Biochemist: The target is a YdhG-like domain-containing protein from Bacteroidota: MGKKGAMPIFETVDDYIANQSEEAQGVLQELRAIIKEAVPDALELPNYKVPSFTLIRETKPEQQIMIAAYAKFISFYPFPAVVEQFEDELKDYKHGKGSVSFPFNKPLPKELIIKMIQFRKDEISNLN

The starting binder is a nanobody: QVQLQESGGGLVQAGGSLRLSCAVSGSIFSNYVLGWYRQAPGKQREFVASITVGGLTFYRDSVKGRFTISRDNAKNTVYLQMNSLKPEDTAVYYCNALEMERSPFEPVERYWGQGTQVTVSS

Backbone model:
């Protein structure tokens, strides 16, 4: 049985990062390190043609957080409830319903990102 | 559907304590992230504290160490213990329920109480 839908453009998160601009690579590696600090055993996998991070083993790929590089910023996709919970702290960042933009020319807000990941991990644990 | 009713507000001297309660009815209490927000006159509503279904807590920096949020699933109640109160804590405090989310692309539902006044005098 073959796969349904489009295959990932990259094989590993390392490959994804290596194909980005030098500026994006630095910020992606920093964000990756923050995610691993918050969840040391997070699993890195392709999803929707972008890196995803499985926060709890054997949970569905579509529940996991994602990151993506663009020309001048990284999008972080922690899901809508996370963005709602941390709306006050996100006022200085462009954000959508389930995404936050981190521009390359501004330091990553490490403590906030860790809180967002912890919140999402707890949410995934209780979605059943 | 979900209804939230706050209690325990009042007037207290600076340095004093109050305990706010919020009774949650009309839906399954254990499926919500519960929280407290506050709004002083002429200011935007601001986050104070929240507690997840799994018991993980988050606090606004200015209340960390002074305020404690807790939940009692058996009583369908969330609490905010407020210690070492300061005049700048004066506000209407709102209980809030936030629905857990499964999809990155769908909006989440929030439910609010009517609010309870907390006034801290110097």
């Amino acid at each position: 049985m073959g796969k349904k839908g489009a295959m990932p453009i990259f094989e590993t998160v390392d490959d994804y990062i290596a194909n980005q601009s030098e500026e994006a690579q630095g910020v992606l590696q920093e964000l990756r390190a923050i995610i691993k600090e918050a969840v040391p055993d997070a699993l890195e996998l392709p999803n929707y043609k972008v890196p995803s991070f499985t926060l709890i083993r054997e949970t569905k790929p579509e529940q996991q957080i994602m990151i993506a590089a663009y020309a001048k910023f990284i999008s972080f996709y922690p899901f809508p409830a996370v963005v709602e919970q941390f709306e006050d702290e996100l006022k200085d960042y462009k954000h959508g319903k389930g995404s936050v933009s981190f521009p390359f020319n501004k330091p990553l807000p490490k403590e906030l990102i860790i809180k967002m990941i912890q919140f999402r991990k707890d949410e995934i644990s209780n979605l059943n | 559907q979900v209804q939230l009713q706050e209690s325990g507000g009042g007037l207290v001297q600076a340095g004093g304590s109050l305990r706010l309660s919020c009774a949650v009815s009309g839906s399954i209490f254990s499926n919500y992230v519960l929280g407290w927000y506050r709004q002083a006159p002429g200011k935007q509503r601001e986050f104070v504290a929240s507690i997840t279904v799994g018991g993980l807590t988050f606090y606004r920096d200015s209340v960390k160490g002074r305020f404690t949020i807790s939940r009692d699933n058996a009583k369908n109640t969330v609490y905010l213990q407020m210690n070492s109160l300061k005049p700048e804590d004066t506000a209407v405090y709102y209980c809030n329920a936030l629905e857990m989310e499964r999809s990155p692309f769908e909006p989440v539902e929030r439910y609010w109480g009517q609010g309870t006044q907390v006034t801290v005098s110097s």

Where do they meet?

Structural biologist: On a mostly helical face of the target. The nanobody's CDR2 loop lies against target Phe86, Phe119 and Asp122, while CDR3 stretches from target Phe79, Pro80 and Glu84 across to Glu123 and Leu127. Numbering is sequential along each chain, not by an antibody scheme. All structures and outcomes here come from computation, not experiment.

Biochemist: The first round is M100I. Binder Met100 rests against target Glu123, Asn126 and Leu127. What does isoleucine do?

Structural biologist: Computed binding is essentially unchanged, so the starting design remains our template, the best so far. Ile100 touches the same residues, suggesting that either hydrophobic side chain can cover this patch.

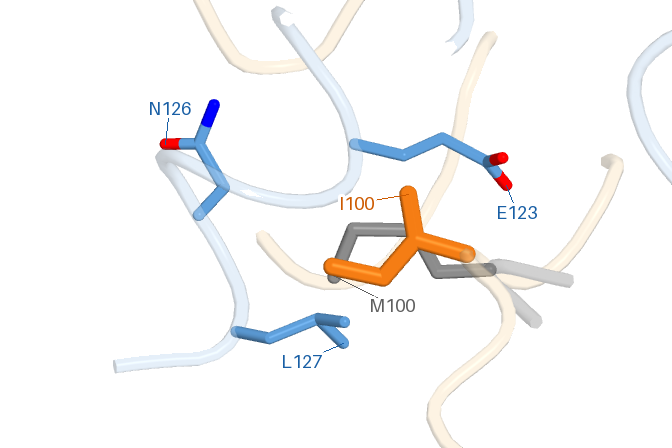
M100I beside target Glu123, Asn126 and Leu127, with the old side chain gray, the new one orange and target residues blue. These views use one predicted model apiece and draw its polar contacts as dashes; the description keeps to bonds found in a majority of the models.

Biochemist: And E101Q? Binder Glu101 lies on target Pro80, and its backbone hydrogen-bonds to Glu123.

Structural biologist: That swap far outperforms the template in silico and is carried forward. Gln101 keeps those contacts, packs against target Ala81 and hydrogen-bonds to its backbone, while its own backbone gains a bond to target Arg120. Elsewhere, binder Val108 loses target Ala81, and binder Arg110 loses its bond to the target Glu84 backbone. The amide probably helps because it can donate a hydrogen bond and removes a negative charge near the target's glutamates.

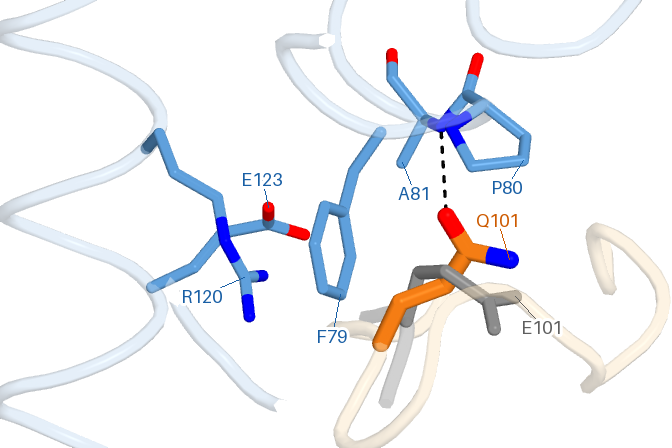
E101Q with target Pro80, Ala81, Arg120 and Glu123.

Biochemist: What about R102Y/V108W? Binder Arg102 touches target Leu127 and hydrogen-bonds to Asn128, while binder Val108 meets target Pro80 and Glu84.

Structural biologist: The pair scores far below the template, with no reliable placement on the target. The rings may be too bulky, or the lost charge may matter, but neither swap is isolated.

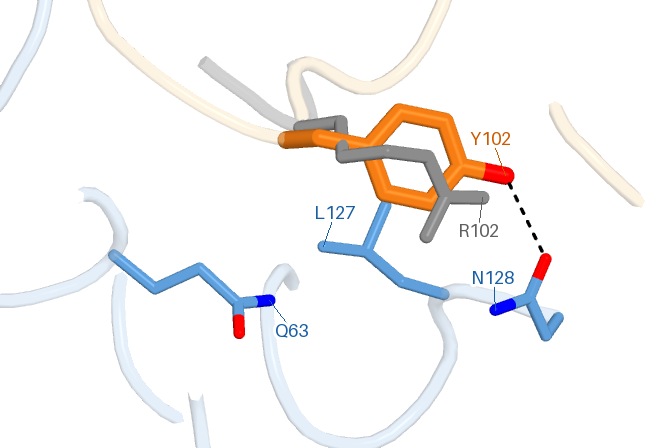
R102Y with target Gln63, Leu127 and Asn128.

Biochemist: Binder Ser103 only grazes target Phe79. How does S103T fare?

Structural biologist: It scores about level and is not kept. Threonine makes the same glancing contact, so its extra methyl apparently adds little.

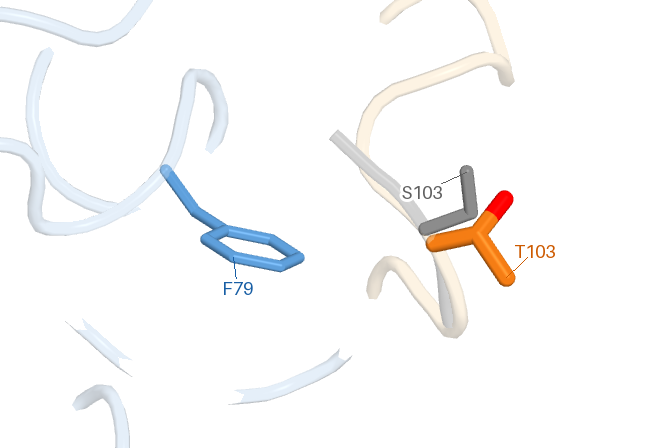
S103T beside target Phe79.

Biochemist: Next is L98V/V108P. Binder Leu98 sits against target Ala81, and binder Val108 against target Pro80 and Glu84.

Structural biologist: Computed binding goes down. Val98 has no steady contact, and Pro108 touches target Ala81 and Glu84 but leaves Pro80. Valine may be too short, or proline may constrain the loop awkwardly.

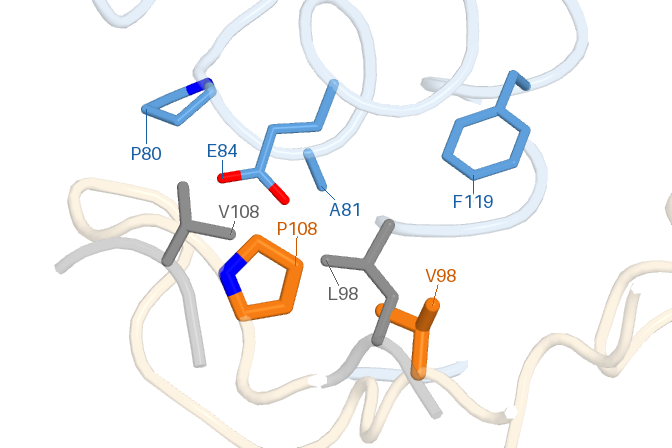
L98V/V108P with target Pro80, Ala81, Glu84 and Phe119.

Biochemist: What happens with F58I/L98N/P104G? Binder Phe58 nestles among target Phe86, Lys115 and Phe119. Binder Leu98 and Pro104 touch target Ala81 and Phe79, respectively.

Structural biologist: This underperforms badly in silico, and no dependable pose emerges. The swaps remove nonpolar surface at separate spots, and glycine may loosen CDR3, so any of them could contribute.

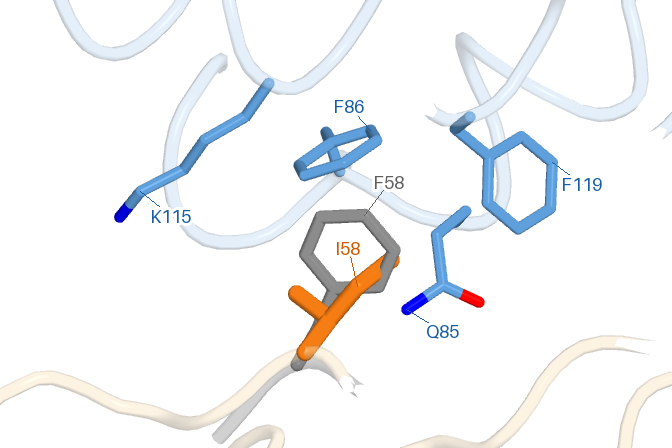
F58I with target Phe86, Lys115 and Phe119.

Biochemist: F58V/S103D changes that same binder ring, along with the serine that brushes target Phe79. The result?

Structural biologist: It is expected to hurt greatly, and the binding position becomes uncertain. Valine probably cannot span the target's aromatic patch, though aspartate's added charge could also be unwelcome.

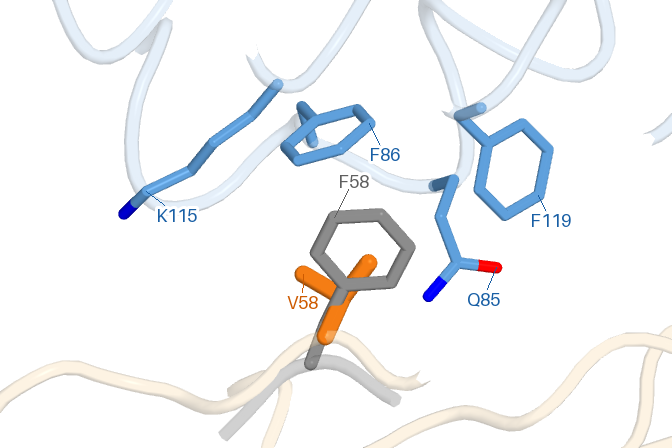
F58V with target Phe86, Lys115 and Phe119.

Biochemist: And F58I/S103N/R110E? Besides those two positions, it changes binder Arg110, which forms a salt bridge with target Glu84.

Structural biologist: Computed binding drops steeply, leaving no trustworthy complex. Glutamate would plausibly repel target Glu84, but that cannot be separated from the other swaps.

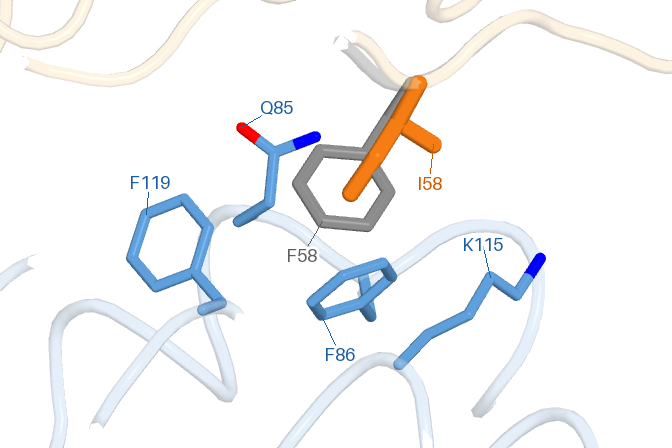
F58I laid onto the template's pose, with target Phe86, Lys115 and Phe119.

Biochemist: F58L/L98F replaces the binder's ring beside target Phe86 and Phe119, and its leucine beside target Ala81. How does that exchange go?

Structural biologist: It scores far below the template and cannot be placed with confidence. Both positions stay hydrophobic, so shape seems to matter at one or both.

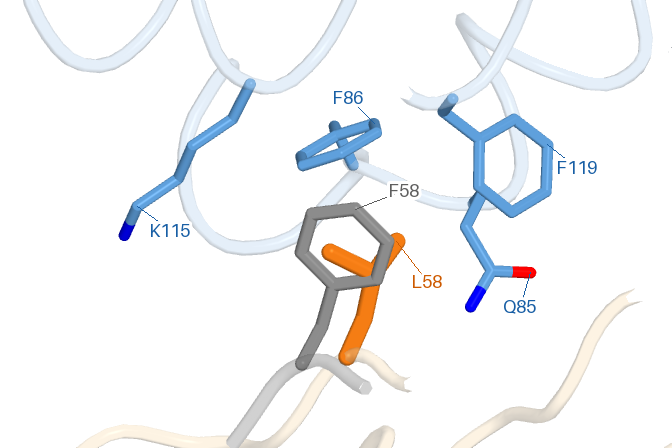
F58L with target Phe86, Lys115 and Phe119.

Biochemist: What of F58S/L98V, at those same contacts?

Structural biologist: Computed binding falls sharply, without a settled pose. Small, polar serine would probably leave the target's phenylalanines uncovered, while valine may fall short of target Ala81.

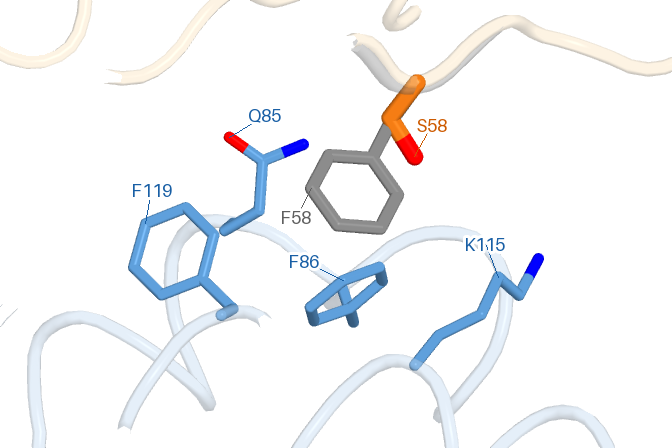
F58S laid onto the template's pose, with target Phe86, Lys115 and Phe119.

Biochemist: Binder Gly54 hydrogen-bonds through its backbone to target Asp122. What does G54K do?

Structural biologist: It underperforms in silico. Lys54 leans on target Asn126, and the backbone bond disappears with no salt bridge to replace it. Glycine may allow a turn that aims the backbone at the aspartate.

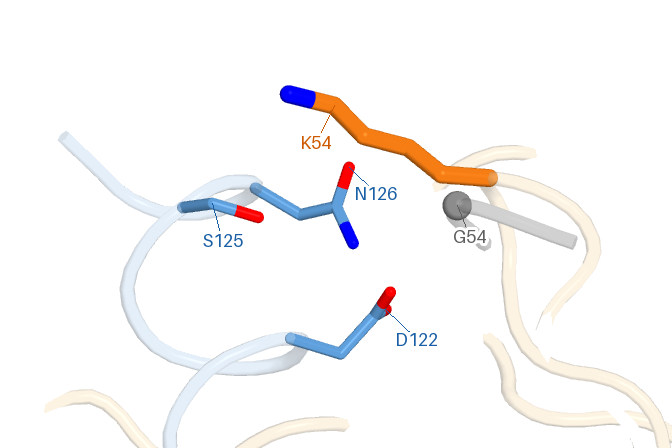
G54K with target Asp122, Ser125 and Asn126.

Biochemist: Then T52N/L56Y. Binder Thr52 contacts target Phe119 and hydrogen-bonds to Asp122, while binder Leu56 touches target Gln118.

Structural biologist: Together they are expected to hurt considerably, and the pose is unresolved. Asparagine may not reproduce threonine's compact mix of packing and bonding, or tyrosine may crowd the helix. The template still carries only E101Q.

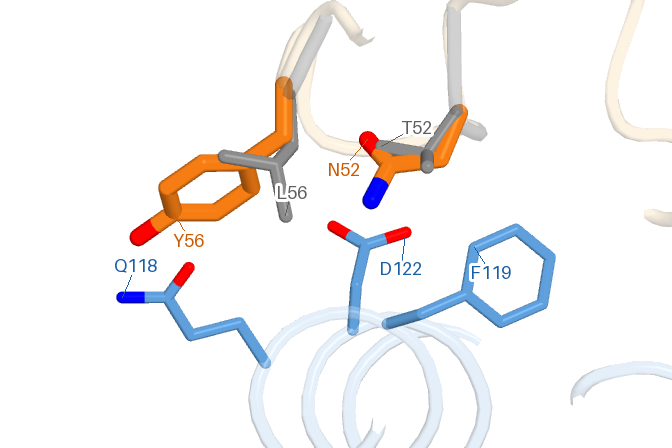
T52N/L56Y laid onto the template's pose, with target Gln118, Phe119 and Asp122.

Biochemist: How about V33S/M100I? Binder Val33, in CDR1, touches target Phe119, and binder Met100 covers target Glu123, Asn126 and Leu127.

Structural biologist: Computed binding goes up, and both swaps join the template. Both positions keep their partners, while the backbone of binder Val53 gains a hydrogen bond to target Asp122. Perhaps the smaller serine lets CDR2 settle. M100I alone was neutral, which points toward V33S, but that was on an earlier template.

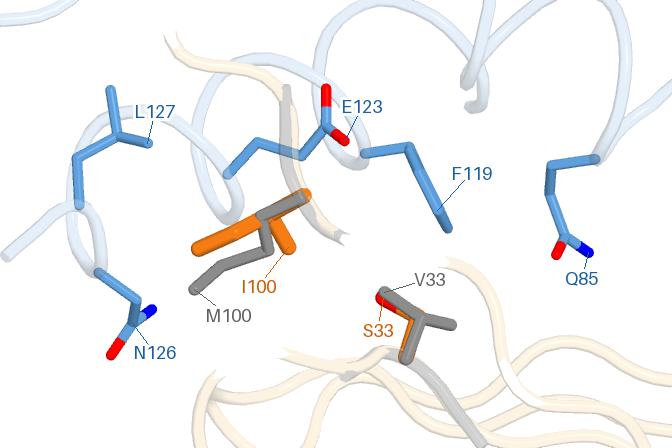
V33S/M100I with target Phe119, Glu123, Asn126 and Leu127.

Biochemist: And L34M/S103T? Binder Leu34 has no consistent target contact, and binder Ser103 skims target Phe79.

Structural biologist: There is no appreciable change in silico, so the template stands. Met34 also lacks a steady partner, and Thr103 just brushes target Glu62 and Phe79, probably too lightly to matter.

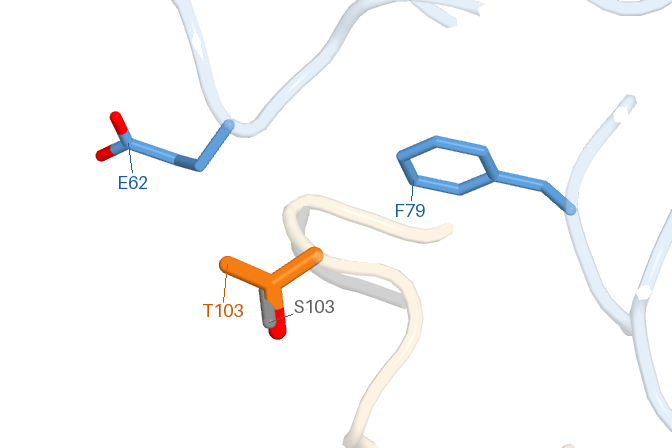
S103T with target Glu62 and Phe79.

Biochemist: Consider S33G/I100Y/R102F. Binder Ser33 meets target Phe119, and binder Ile100 covers target Glu123, Asn126 and Leu127. Binder Arg102 touches target Leu127 and bonds to the Asn128 backbone.

Structural biologist: This round scores far below the template, and the nanobody shifts. Gly33 loses its contact. Tyr100 gains a hydrogen bond to target Asp122 but gives up Leu127, while Phe102 keeps target Leu127 without the Asn128 bond. The new bond apparently cannot offset the losses, though no single swap can be blamed.

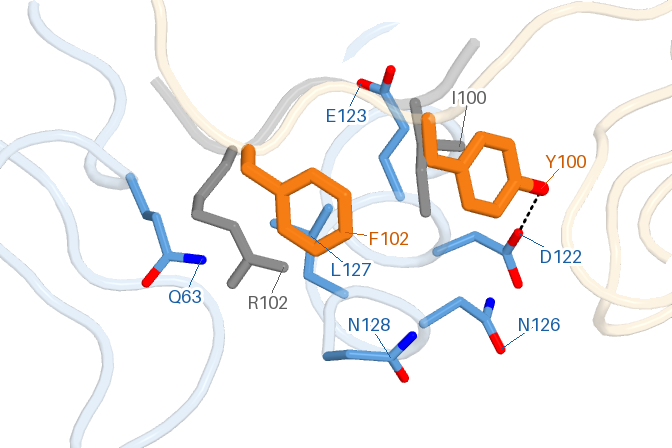
I100Y/R102F with target Asp122, Glu123, Asn126, Leu127 and Asn128.

Biochemist: What about E99R/S103T/P104Y? Binder Glu99 scarcely reaches target Ala81 and Glu123. Binder Ser103 grazes target Phe79, and binder Pro104 rests on it.

Structural biologist: It outperforms the template in silico, and all three swaps are kept. Tyr104 spreads over target Tyr77, Phe79, Pro80 and Gly98, hydrogen-bonding to the Gly98 backbone. Binder Arg99 and Thr103 make only faint contacts. Tyrosine is the likeliest contributor, since its ring suits an aromatic patch and its hydroxyl can pair with exposed backbone. It is not isolated, though, and arginine's charge could help near the acidic surface.

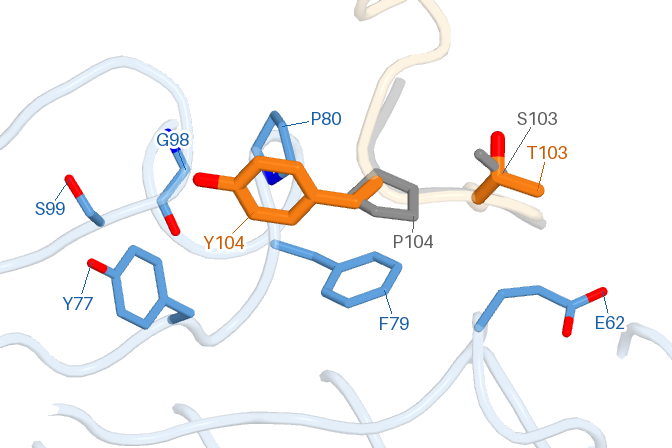
S103T/P104Y with target Glu62, Tyr77, Phe79, Pro80 and Gly98.

Biochemist: Which design is best overall?

Structural biologist: The one carrying V33S/E99R/M100I/E101Q/S103T/P104Y, whose predicted binding is far above the start: QVQLQESGGGLVQAGGSLRLSCAVSGSIFSNYSLGWYRQAPGKQREFVASITVGGLTFYRDSVKGRFTISRDNAKNTVYLQMNSLKPEDTAVYYCNALRIQRTYFEPVERYWGQGTQVTVSS

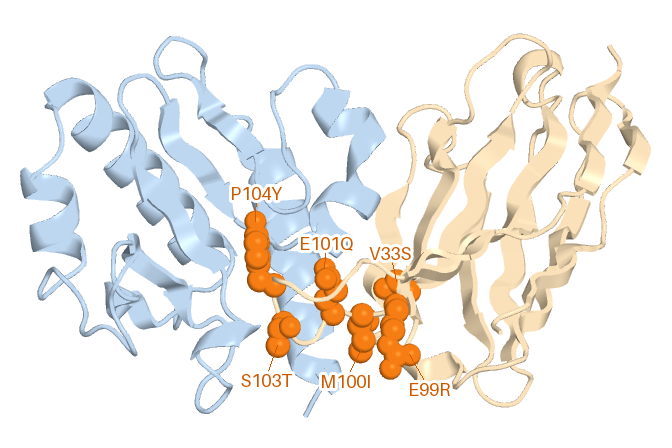
The final complex, with the target pale blue, the binder pale orange and side chains that differ from the start as orange spheres.

Biochemist: So what does this target want from a binder?

Structural biologist: Most clearly, the predictions favor a neutral amide over an acid at binder position 101, bonding to the target Ala81 backbone. With less certainty, they favor tyrosine at 104 against target Tyr77 and Phe79, and serine at 33 beside target Phe119. Binder position 100 accepts methionine or isoleucine, and 103 serine or threonine.

They also favor keeping binder Phe58 on target Phe86 and Phe119, and binder Thr52, Val53 and Gly54 hydrogen-bonded to target Asp122. Binder Leu98 and Val108 supply nonpolar packing, and Arg110 the salt bridge to target Glu84. Binder Phe47 and Ser50, never varied, bond to target Asp88 and Gln85.

The predictions argue against lysine at binder position 54. They also disfavor combinations that remove the Phe58 ring, shorten Leu98, reverse the Arg110 charge, or put aromatic rings at 56, 100, 102 or 108, although none of those swaps appears on its own.